# An antibody Fv against the respiratory nitrate reductase 2 beta chain

A lysine stands at the heart of this site, near the end of a helix, with a second lysine beside it and a hydrophobic patch close by. The target is the bacterial respiratory nitrate reductase 2 beta chain, possibly just one domain of it. The structures here are computed, not measured, as is every verdict on whether a change strengthens, weakens or maintains binding.

Target sequence: MYSKKIVIRYTPDIVQQPIICQLVKQYDLVFNILKARIFPRREGVIVLELNGLKENFDNGINFLKKMGLQVEPLSKSVSQNIDKCVHCGACTAFCPTGALSFEKQTQKVLFDPEKCNGCEICVSACPVRAMEINLL

Starting Fv: VH: EVQLVESGGGLVQPGGSLRLSCAASGFTFSKSEMHWVRQAPGKGLEWVASILIGPNVTSYADSVKGRFTISADTSKNTAYLQMNSLRAEDTAVYYCARDDLEIDPFSDQLAYWGQGTLVTVSS VL: DIQMTQSPSSLSASVGDRVTITCRASQSIRNYLAWYQQKPGKAPKLLIYSASKLLSGVPSRFSGSRSGTDFTLTISSLQPEDFATYYCQQALGGNNPITFGQGTKVEIK

The two are predicted to dock like this:
Amino acid sequence: MYSKKIVIRYTPDIVQQPIICQLVKQYDLVFNILKARIFPRREGVIVLELNGLKENFDNGINFLKKMGLQVEPLSKSVSQNIDKCVHCGACTAFCPTGALSFEKQTQKVLFDPEKCNGCEICVSACPVRAMEINLL
Amino acid sequence: EVQLVESGGGLVQPGGSLRLSCAASGFTFSKSEMHWVRQAPGKGLEWVASILIGPNVTSYADSVKGRFTISADTSKNTAYLQMNSLRAEDTAVYYCARDDLEIDPFSDQLAYWGQGTLVTVSS
Amino acid sequence: DIQMTQSPSSLSASVGDRVTITCRASQSIRNYLAWYQQKPGKAPKLLIYSASKLLSGVPSRFSGSRSGTDFTLTISSLQPEDFATYYCQQALGGNNPITFGQGTKVEIK
């Protein structure tokens, strides 16, 4: 079974449509909501983890795009600016998924964007603002 | 192997109509997105229309809205472009094309193309 | 609509030359850019997707890169079969209609 975290960005005119229900029913996908910011009159964002057959995932993503949504992998919306990072390790204490971790041998902070769930806690925790998360 | 074969092109007078066909094989047609892209003689590529076949979601370039209709028949694995009220500027080679979602489902790139069919609109 | 401005419109080169073609987007399209090759009388052929990733079966002499909204297709050592017209295409999706650059014709010097 294939699993991927995605970011869905939508406008107020789309928020009234049952897009997630249609995604599940038409493509046999299971989802977890990792983050949601929904507003009646401005852009919103949902971070989902989708699980199912790879073909169904691919068709489901295309369906979301054709309904007018901006859809991306979560891993492409999050990054570490290595040039700014001073490897202090503060962010590793707050990362709930272990996407930010401390490598003992090199004493460096490592970032695995595939483990990130988009919570944004590390953005404010980094004293040099090395973490960039662009959900909206 | 994916194959797309266009047919139905020809010479037509301004104001006339023509229906193009795109016979498809080698993939699951009923869940596919099909596109029409045209190229006027000596000119670049212009996207014309698309259909997401399952939910039957269509879209059109502004230059053809109200005149062209894209459709599909899943029993024949064939997409169609009905072209009405044809103008001289519609003269082009018309390609059907398909996005391959296995390459990248998050972007719209056209991985498979037919050989094209020529439509000439002139008196 | 997202406009794609491609340059040069044509160029002449010899076999073995390094050829560079640029494409500029009118707004950010992140890495969602595709490159196509088209030979006379033939349909376009996808070469590169996601700005820099080669489609399977495309020779390694082709490469793509991005700097902001500027995208570059490079042919490191031009071969006789590479004389063709090249198009970029924004592949951002969503409510953005597919748009292509004007094309770059690569001719034998």
């Amino acid at each position: 079974m294939y699993s991927k975290k995605i970011v869905i960005r939508y406008t107020p005119d789309i928020v009234q449509q049952p897009i997630i229900c249609q995604l599940v029913k038409q493509y046999d996908l299971v989802f977890n909501i990792l983050k949601a910011r929904i507003f009646p009159r401005r852009e919103g964002v949902i971070v989902l983890e989708l699980n199912g057959l790879k073909e169904n995932f691919d068709n489901g993503i295309n369906f979301l795009k054709k309904m007018g949504l901006q859809v991306e992998p979560l891993s492409k919306s999050v990054s570490q600016n290595i040039d700014k990072c001073v490897h202090c390790g503060a962010c590793t204490a707050f990362c709930p998924t272990g996407a930010l971790s401390f490598e003992k041998q090199t004493q460096k902070v490592l970032f695995d964007p595939e483990k990130c769930n988009g919570c944004e806690i590390c953005v404010s925790a980094c004293p040099v603002r090395a973490m960039e998360i662009n959900l909206l | 192997e994916v194959q797309l074969v266009e047919s139905g092109g020809g010479l037509v007078q301004p104001g006339g109509s023509l229906r193009l066909s795109c016979a498809a094989s080698g993939f699951t047609f009923s869940k596919s997105e099909m596109h029409w892209v045209r190229q006027a003689p000596g000119k670049g590529l212009e996207w014309v229309a698309s259909i997401l076949i399952g939910p039957n979601v269509t879209s059109y370039a502004d230059s053809v809205k109200g005149r062209f209709t894209i459709s599909a028949d899943t029993s024949k694995n064939t997409a169609y472009l009905q072209m009405n009220s044809l103008r001289a500027e519609d003269t082009a080679v018309y390609y059907c094309a398909r996005d391959d979602l296995e390459i990248d489902p998050f972007s719209d790139q056209l991985a498979y193309w037919g050989q094209g069919t020529l439509v000439t609109v002139s008196s | 609509d997202i406009q794609m401005t491609q340059s040069p419109s044509s160029l002449s080169a010899s076999v073995g030359d390094r050829v560079t073609i640029t494409c500029r987007a009118s707004q950010s399209i992140r890495n969602y850019l595709a490159w196509y090759q088209q030979k006379p009388g033939k349909a376009p052929k996808l070469l590169i997707y996601s700005a820099s990733k080669l489609l399977s079966g495309v020779p390694s002499r082709f490469s793509g890169s991005r700097s902001g909204t500027d995208f570059t297709l490079t042919i490191s050592s031009l071969q006789p079969e590479d004389f063709a017209t090249y198009y970029c295409q924004q592949a951002l999706g969503g409510n953005n209609p597919i748009t292509f650059g004007q094309g770059t014709k690569v001719e034998i010097k």

Numbering runs sequentially along each chain, not by an antibody scheme. Binder residues carry a VH or VL prefix, and residues without one belong to the target.

That central lysine is Lys65. In the starting design, VH Asp108 forms salt bridges with it and Lys66, while the backbones of VH Pro105 and VH Ser107 hydrogen-bond to Lys65. VH Glu33 pairs with Lys66 and hydrogen-bonds to Asn62. VH Phe106 lies between helix and strands, against Ile6, Phe57, Ile61, Val71, Glu72 and Pro73. VH Leu101, VH Pro105 and VH Leu52 rest along the helix, and VL Arg30 forms a salt bridge with Glu72, close to the like-charged Arg9.

Each design is made from, and compared with, the current lead, which is initially this starting Fv.

## CDR-H3 and its neighbors along the helix

VH E102N with VH S107D is expected to hurt. VH position 102 only grazes Asp58 with either side chain. The backbone hydrogen bond from VH Ser107 to Lys65 disappears, and the aspartate forms no salt bridge in exchange. VH Val57 gains contact with Lys66, while VL Arg30 stops resting against Glu72. The lost hydrogen bond may matter, but the two changes cannot be separated.

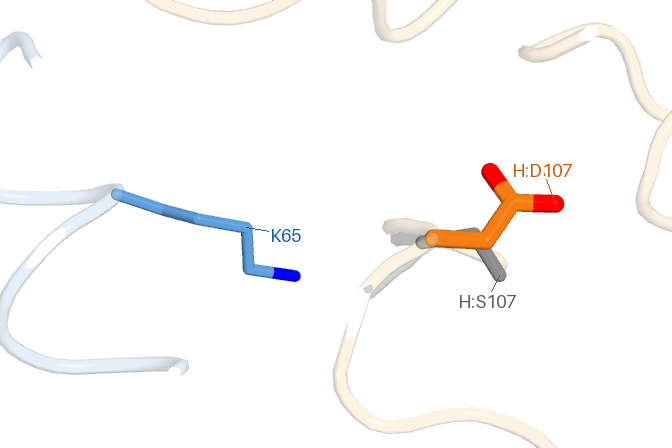
VH S107D beside the target's Lys65, with the old side chain in gray, the new one in orange and target residues in blue. Each close-up shows one of several predicted models, with close polar atoms joined by dashes; the description keeps to bonds found in a majority of the models.

VH D104N leaves predicted binding about the same, so the lead stays. The aspartate only brushes Lys76, and the asparagine has no lasting target contact. Such a loose pairing of charges apparently contributes little.

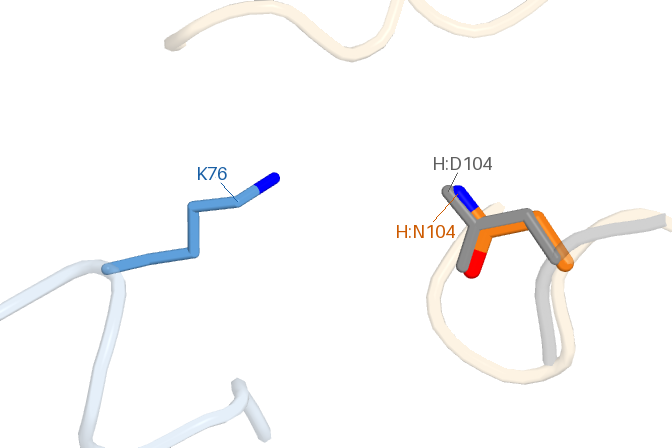
VH D104N near the target's Lys76.

Combining VH L52M, VH P55M and VH F106L gives a far poorer predicted binder. It cannot be placed reliably on the target, so its contacts are unknown. In the lead, VH Leu52 lies against Phe63 and Lys66, VH Pro55 skims Tyr27 and Phe63, and VH Phe106 covers the hydrophobic patch. Replacing that broad ring with a smaller leucine is a plausible cause, though either methionine could share the blame.

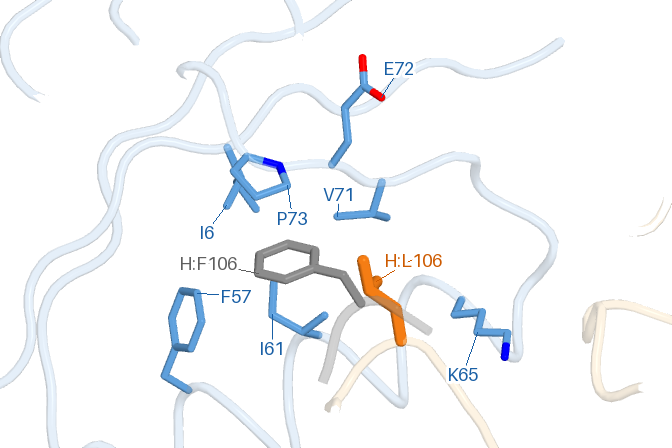
VH F106L with the target's Ile6, Phe57, Ile61, Lys65, Val71, Glu72 and Pro73.

VH K31P together with VL Y32R is expected to hurt. The lysine lightly touches Asn56 and Asn59, whereas the proline sits against Asn59. The tyrosine skims Glu72 and Pro73, whereas the arginine hydrogen-bonds to the Val71 backbone. Both positions appear to gain, so the contacts do not explain the result.

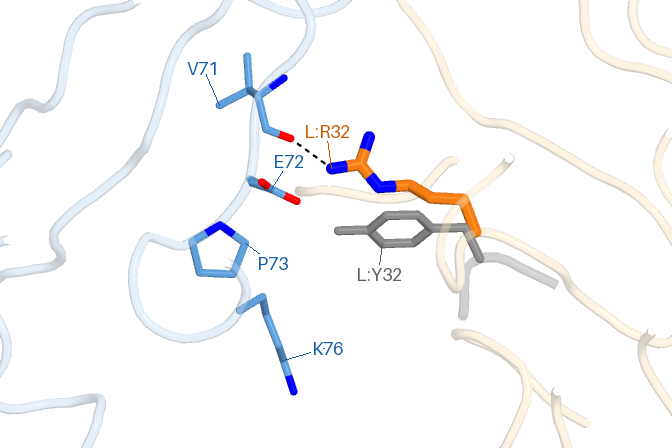
VL Y32R near the target's Val71, Glu72, Pro73 and Lys76.

With VH E102P, predicted binding is essentially unchanged, and the lead is kept. The glutamate grazes Asp58, and the proline grazes Lys54 and Asp58. The loop seems to tolerate both a stiffer backbone and the loss of a charge at this peripheral position.

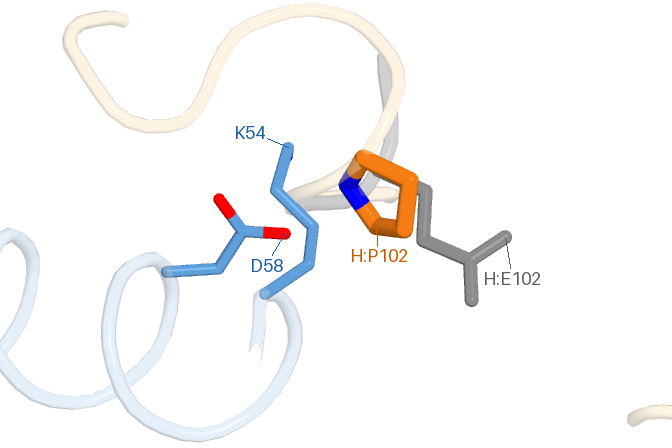
VH E102P near the target's Lys54 and Asp58.

VH P105D plus VH S107D is expected to hurt badly, and no dependable complex emerges. In the lead, the proline rests on Asp58 and Ile61, and both replaced residues hydrogen-bond to Lys65 through their backbones. An aspartate at VH position 105 would bring like charge toward Asp58 and remove a ring that probably shapes the loop. VH S107D has now appeared in two poorer predicted binders, though never alone.

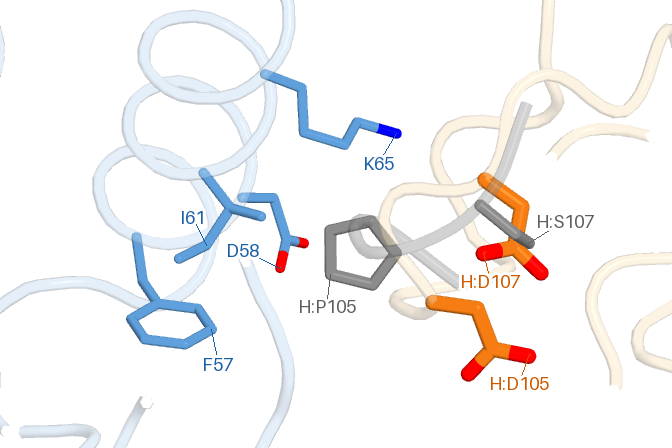
VH P105D and VH S107D laid onto the earlier design's pose, with the target's Phe57, Asp58, Ile61 and Lys65.

## The patch between helix and strands

The design carrying VH D104W and VL R30N is a much poorer predicted binder. Where the aspartate only brushes Lys76, the tryptophan reaches Ile6, Phe57, Ile61, Glu72 and Pro73, the surface that VH Phe106 occupies in the lead. The pose shifts: VH Phe106 loses Ile6, and VH Pro105 leaves Asp58 and Ile61. VL Asn30 has no steady contact to replace the Glu72 salt bridge.

New hydrogen bonds, from VH Thr28 to Glu55 and from VH Lys31 to the Gln26 backbone, do not compensate. The second aromatic ring seems to compete for a patch that is already filled.

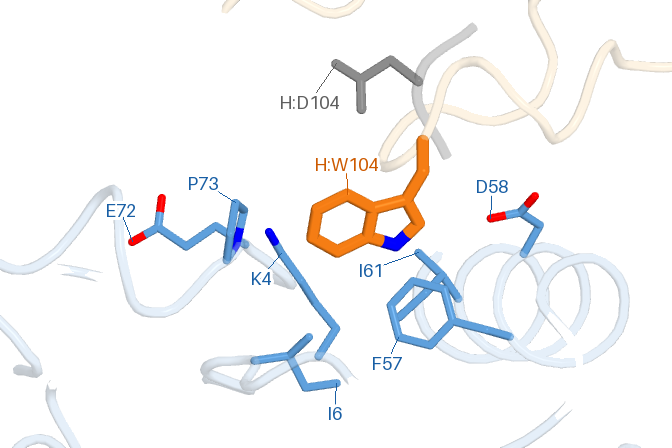
VH D104W with the target's Lys4, Ile6, Phe57, Asp58, Ile61, Glu72 and Pro73.

VH K31R, VH F106Y and VL R30I together are expected to hurt. The arginine improves on the lysine's light contacts, lying against Tyr27 and hydrogen-bonding to Asn56, and VH Leu101 gains Asn59. The tyrosine keeps the phenylalanine's partners and makes a backbone hydrogen bond to Lys65, while VH Pro105 loses its own. The isoleucine only grazes Glu72, giving up the salt bridge. A hydroxyl in a largely nonpolar patch could be costly, but no single cause is isolated.

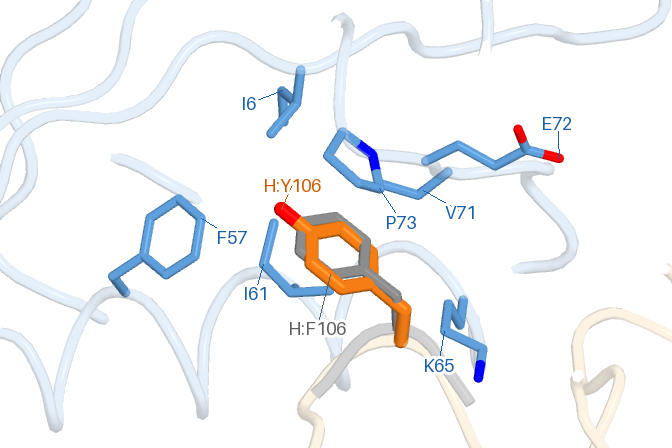
VH F106Y with the target's Ile6, Phe57, Ile61, Lys65, Val71, Glu72 and Pro73.

## The loop after the helix and the surrounding rim

VL K53S, VL L92I and VL G94S yield a better predicted binder, which becomes the current lead. VL position 53 stays clear of the target, and VL Ile92 now brushes Lys65. VL Gly94 only skims Lys65 and Leu69, whereas the serine sits against Gly68 and hydrogen-bonds to the Leu69 backbone. VH Pro105 loses its hydrogen bond to Lys65. A small polar residue suits the exposed backbone of this loop, but the credit belongs to the three changes as a group.

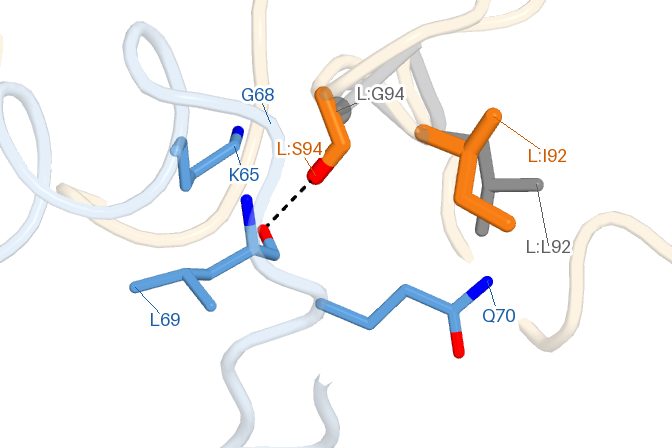
VL G94S and VL L92I with the target's Lys65, Gly68, Leu69 and Gln70.

VH E33D, VH L101A and VH P105L are expected to hurt severely in combination, leaving no trustworthy pose. All three replace residues that touch the helix: the glutamate at Asn62 and Lys66, the leucine at Asp58 and Asn62, and the proline at Asp58 and Ile61. Shortening two side chains while loosening the loop backbone probably removes too much support at once.

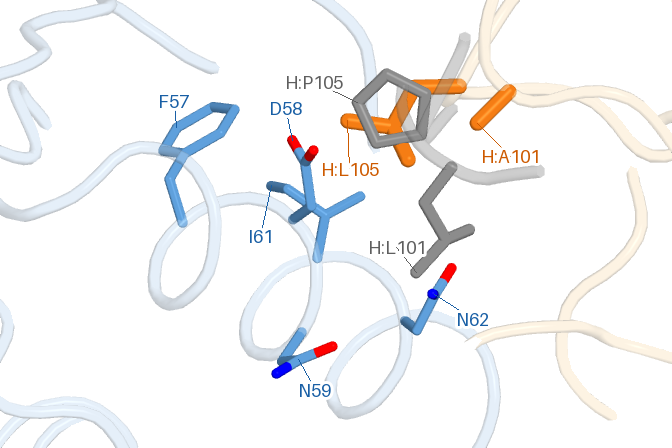
VH P105L and VH L101A with the target's Phe57, Asp58, Asn59, Ile61 and Asn62.

The pair VH T58I and VL N31D is expected to help, and both changes enter the lead. Neither position holds a steady target contact before or after. However, VL Tyr32, next to the new aspartate, now rests against Glu72 and hydrogen-bonds to it. The benefit may be indirect, through the positioning of CDR-L1, though the VH change could also contribute.

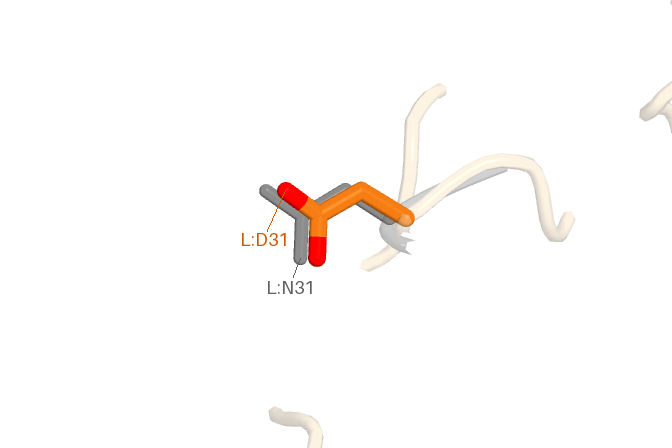
VL N31D, with no target residue close enough to be drawn.

VH D100N with the reversions VL S53K and VL S94G makes little predicted difference and is not carried forward. The first two positions stay off the target. The glycine gives up Gly68 and the Leu69 hydrogen bond and only brushes Lys65, while VH Leu52 and VH Pro55 gain contact with Phe63. Either these effects cancel, or VL Ser94 matters less than its hydrogen bond suggests.

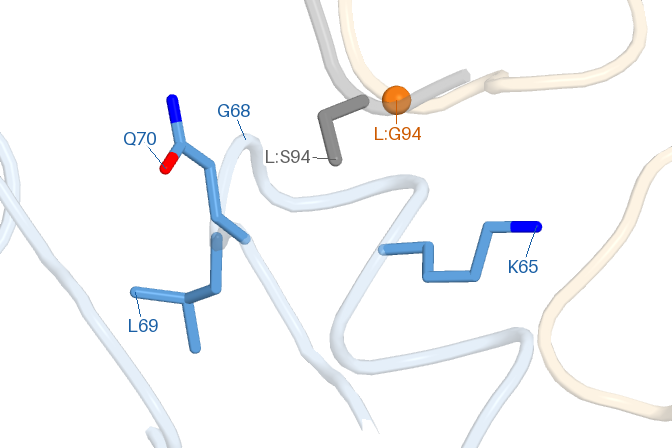
VL S94G with the target's Lys65, Gly68, Leu69 and Gln70.

## The helix face and the strand edge

VH D99L alone makes a better predicted binder and takes over as the lead. The aspartate has no steady target contact, while the leucine lightly touches Asn62 and Lys66. VH Pro55 also settles against Phe63. These modest contacts explain little. Perhaps the aspartate is partly shielded from water without a partner, a setting that would suit leucine better.

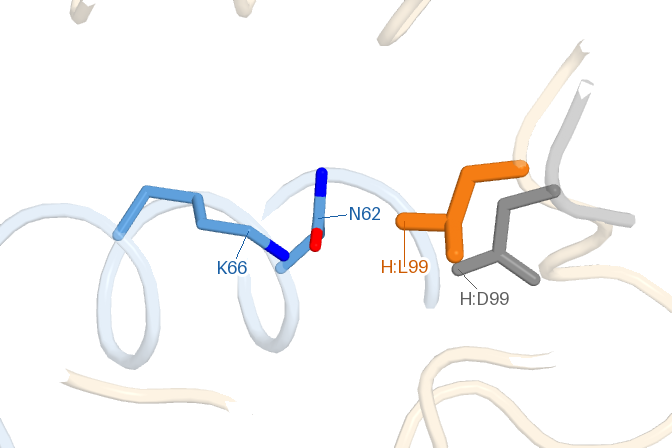
VH D99L near the target's Asn62 and Lys66.

A far poorer predicted binder results from VH K31N, VH F106V and VL S94Q. The valine keeps Glu72 and Pro73 but loses Ile6, Phe57, Ile61, Val71 and the backbone hydrogen bond to Lys65. The asparagine sits more firmly on Asn59 than the lysine does. The glutamine trades the serine's hydrogen bond for contact along Gly68, Leu69 and Gln70. Although the VH Pro105 and VH Ser107 backbones regain Lys65, the patch is left largely uncovered, which is the likeliest cause.

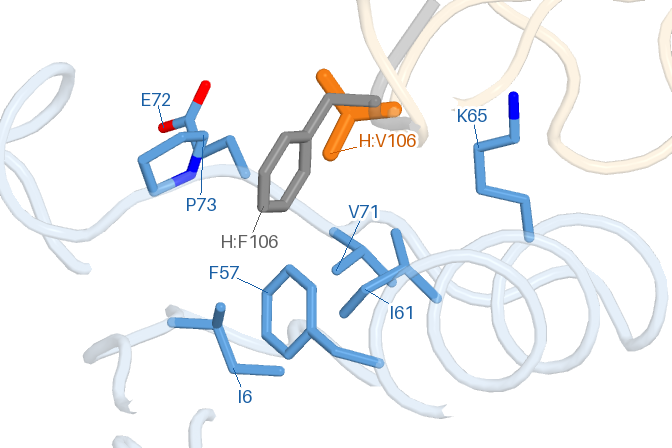
VH F106V with the target's Ile6, Phe57, Ile61, Lys65, Val71, Glu72 and Pro73.

VH S107W alongside VL N95D is expected to hurt. Despite its bulk, the tryptophan only grazes Lys65, as the serine does in this lead. The aspartate loses the asparagine's light touch on Gly68, and neighboring VL Ser94 loses its bond to Leu69, while VH Pro105 regains its bond to Lys65. Disturbed CDR-L3 geometry or poorly accommodated bulk could be responsible.

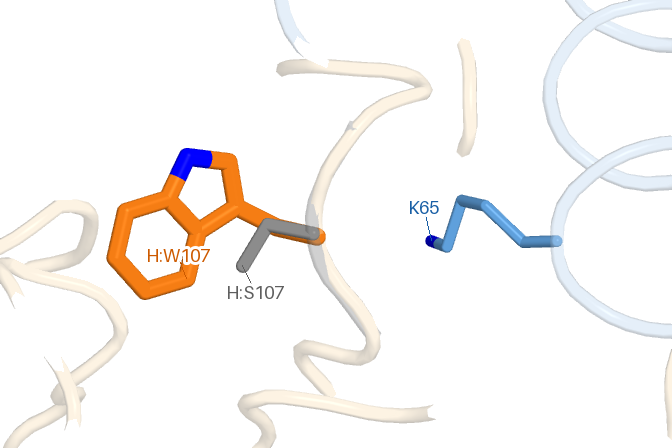
VH S107W beside the target's Lys65.

On its own, VL R30N neither helps nor hurts predicted binding appreciably, so the lead keeps the arginine. That residue pairs with Glu72 and hydrogen-bonds to the Lys76 backbone, but sits near Arg9. The asparagine hydrogen-bonds to Glu72, and relief from repulsion may offset the lost salt bridge. This also points to VH D104W as the main problem in the earlier pairing, although the lead has changed since.

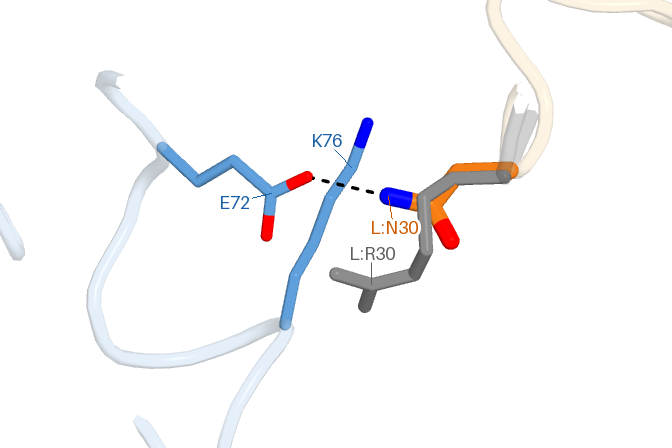
VL R30N with the target's Glu72 and Lys76.

Predicted binding holds roughly level with VH E33D and VH P55V, and neither is adopted. The shorter acid keeps the Asn62 hydrogen bond but no longer reaches Lys66. The valine retains the proline's contact with Phe63 and adds Gln26. Elsewhere, VH Thr28 hydrogen-bonds to Glu55, VH Leu52 meets Phe63 and VL Asn95 meets Gly68, while VL Ser94 loses its bond to Leu69. Since VH E33D is tolerated here, VH L101A and VH P105L become the stronger suspects in the earlier design containing all three.

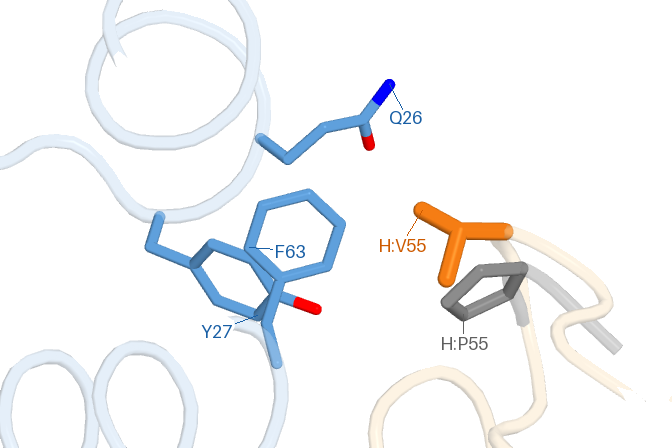
VH P55V with the target's Gln26, Tyr27 and Phe63.

## What the site asks of a binder

The best design carries VH T58I and D99L, plus VL N31D, K53S, L92I and G94S. It is a far better predicted binder than the start, with a confidently modeled interface.

Final Fv: VH: EVQLVESGGGLVQPGGSLRLSCAASGFTFSKSEMHWVRQAPGKGLEWVASILIGPNVISYADSVKGRFTISADTSKNTAYLQMNSLRAEDTAVYYCARLDLEIDPFSDQLAYWGQGTLVTVSS VL: DIQMTQSPSSLSASVGDRVTITCRASQSIRDYLAWYQQKPGKAPKLLIYSASSLLSGVPSRFSGSRSGTDFTLTISSLQPEDFATYYCQQAIGSNNPITFGQGTKVEIK

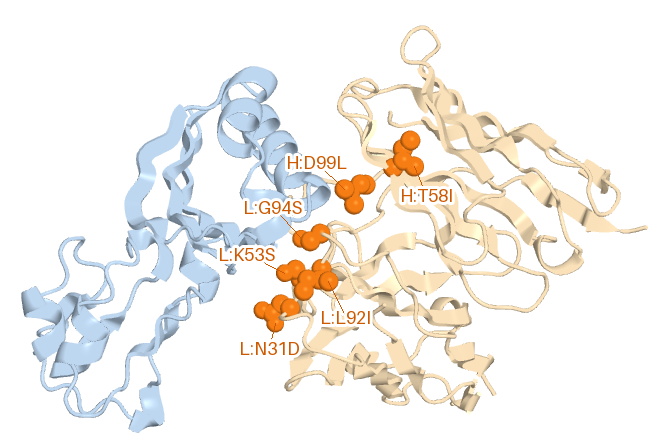
The whole final complex, with the target in pale blue, the binder in pale orange and side chains that differ from the start as orange spheres.

The predictions favor keeping the core and refining its surroundings. The hydrophobic patch around Ile6, Phe57 and Ile61 appears to want VH Phe106, with VH Pro105 and VH Leu101 lying along the adjacent helix. Every design replacing one of these is a poorer predicted binder, though always with other changes present.

Lys65 and Lys66 suit acidic partners, supplied by VH Asp108, which is never varied, and VH Glu33, where aspartate is tolerated alongside VH P55V. Leucine is favored over aspartate at VH position 99, the only gain traced to a single change. Nonpolar VH Leu52, VH Pro55 and VH Val57 cover the Phe63 and Lys66 side of the helix.

On the VL side, Glu72 accepts arginine or asparagine at VL position 30, with VL Tyr32 alongside. VL Ser94 fits the Leu69 backbone but seems dispensable.

The predictions argue against shrinking VH Phe106, adding a rival aromatic at VH position 104, or putting acid or bulk at VH position 107, with the caveat that these changes are only seen in combinations. Extra contacts at the rim do not appear to make up for a disturbed core.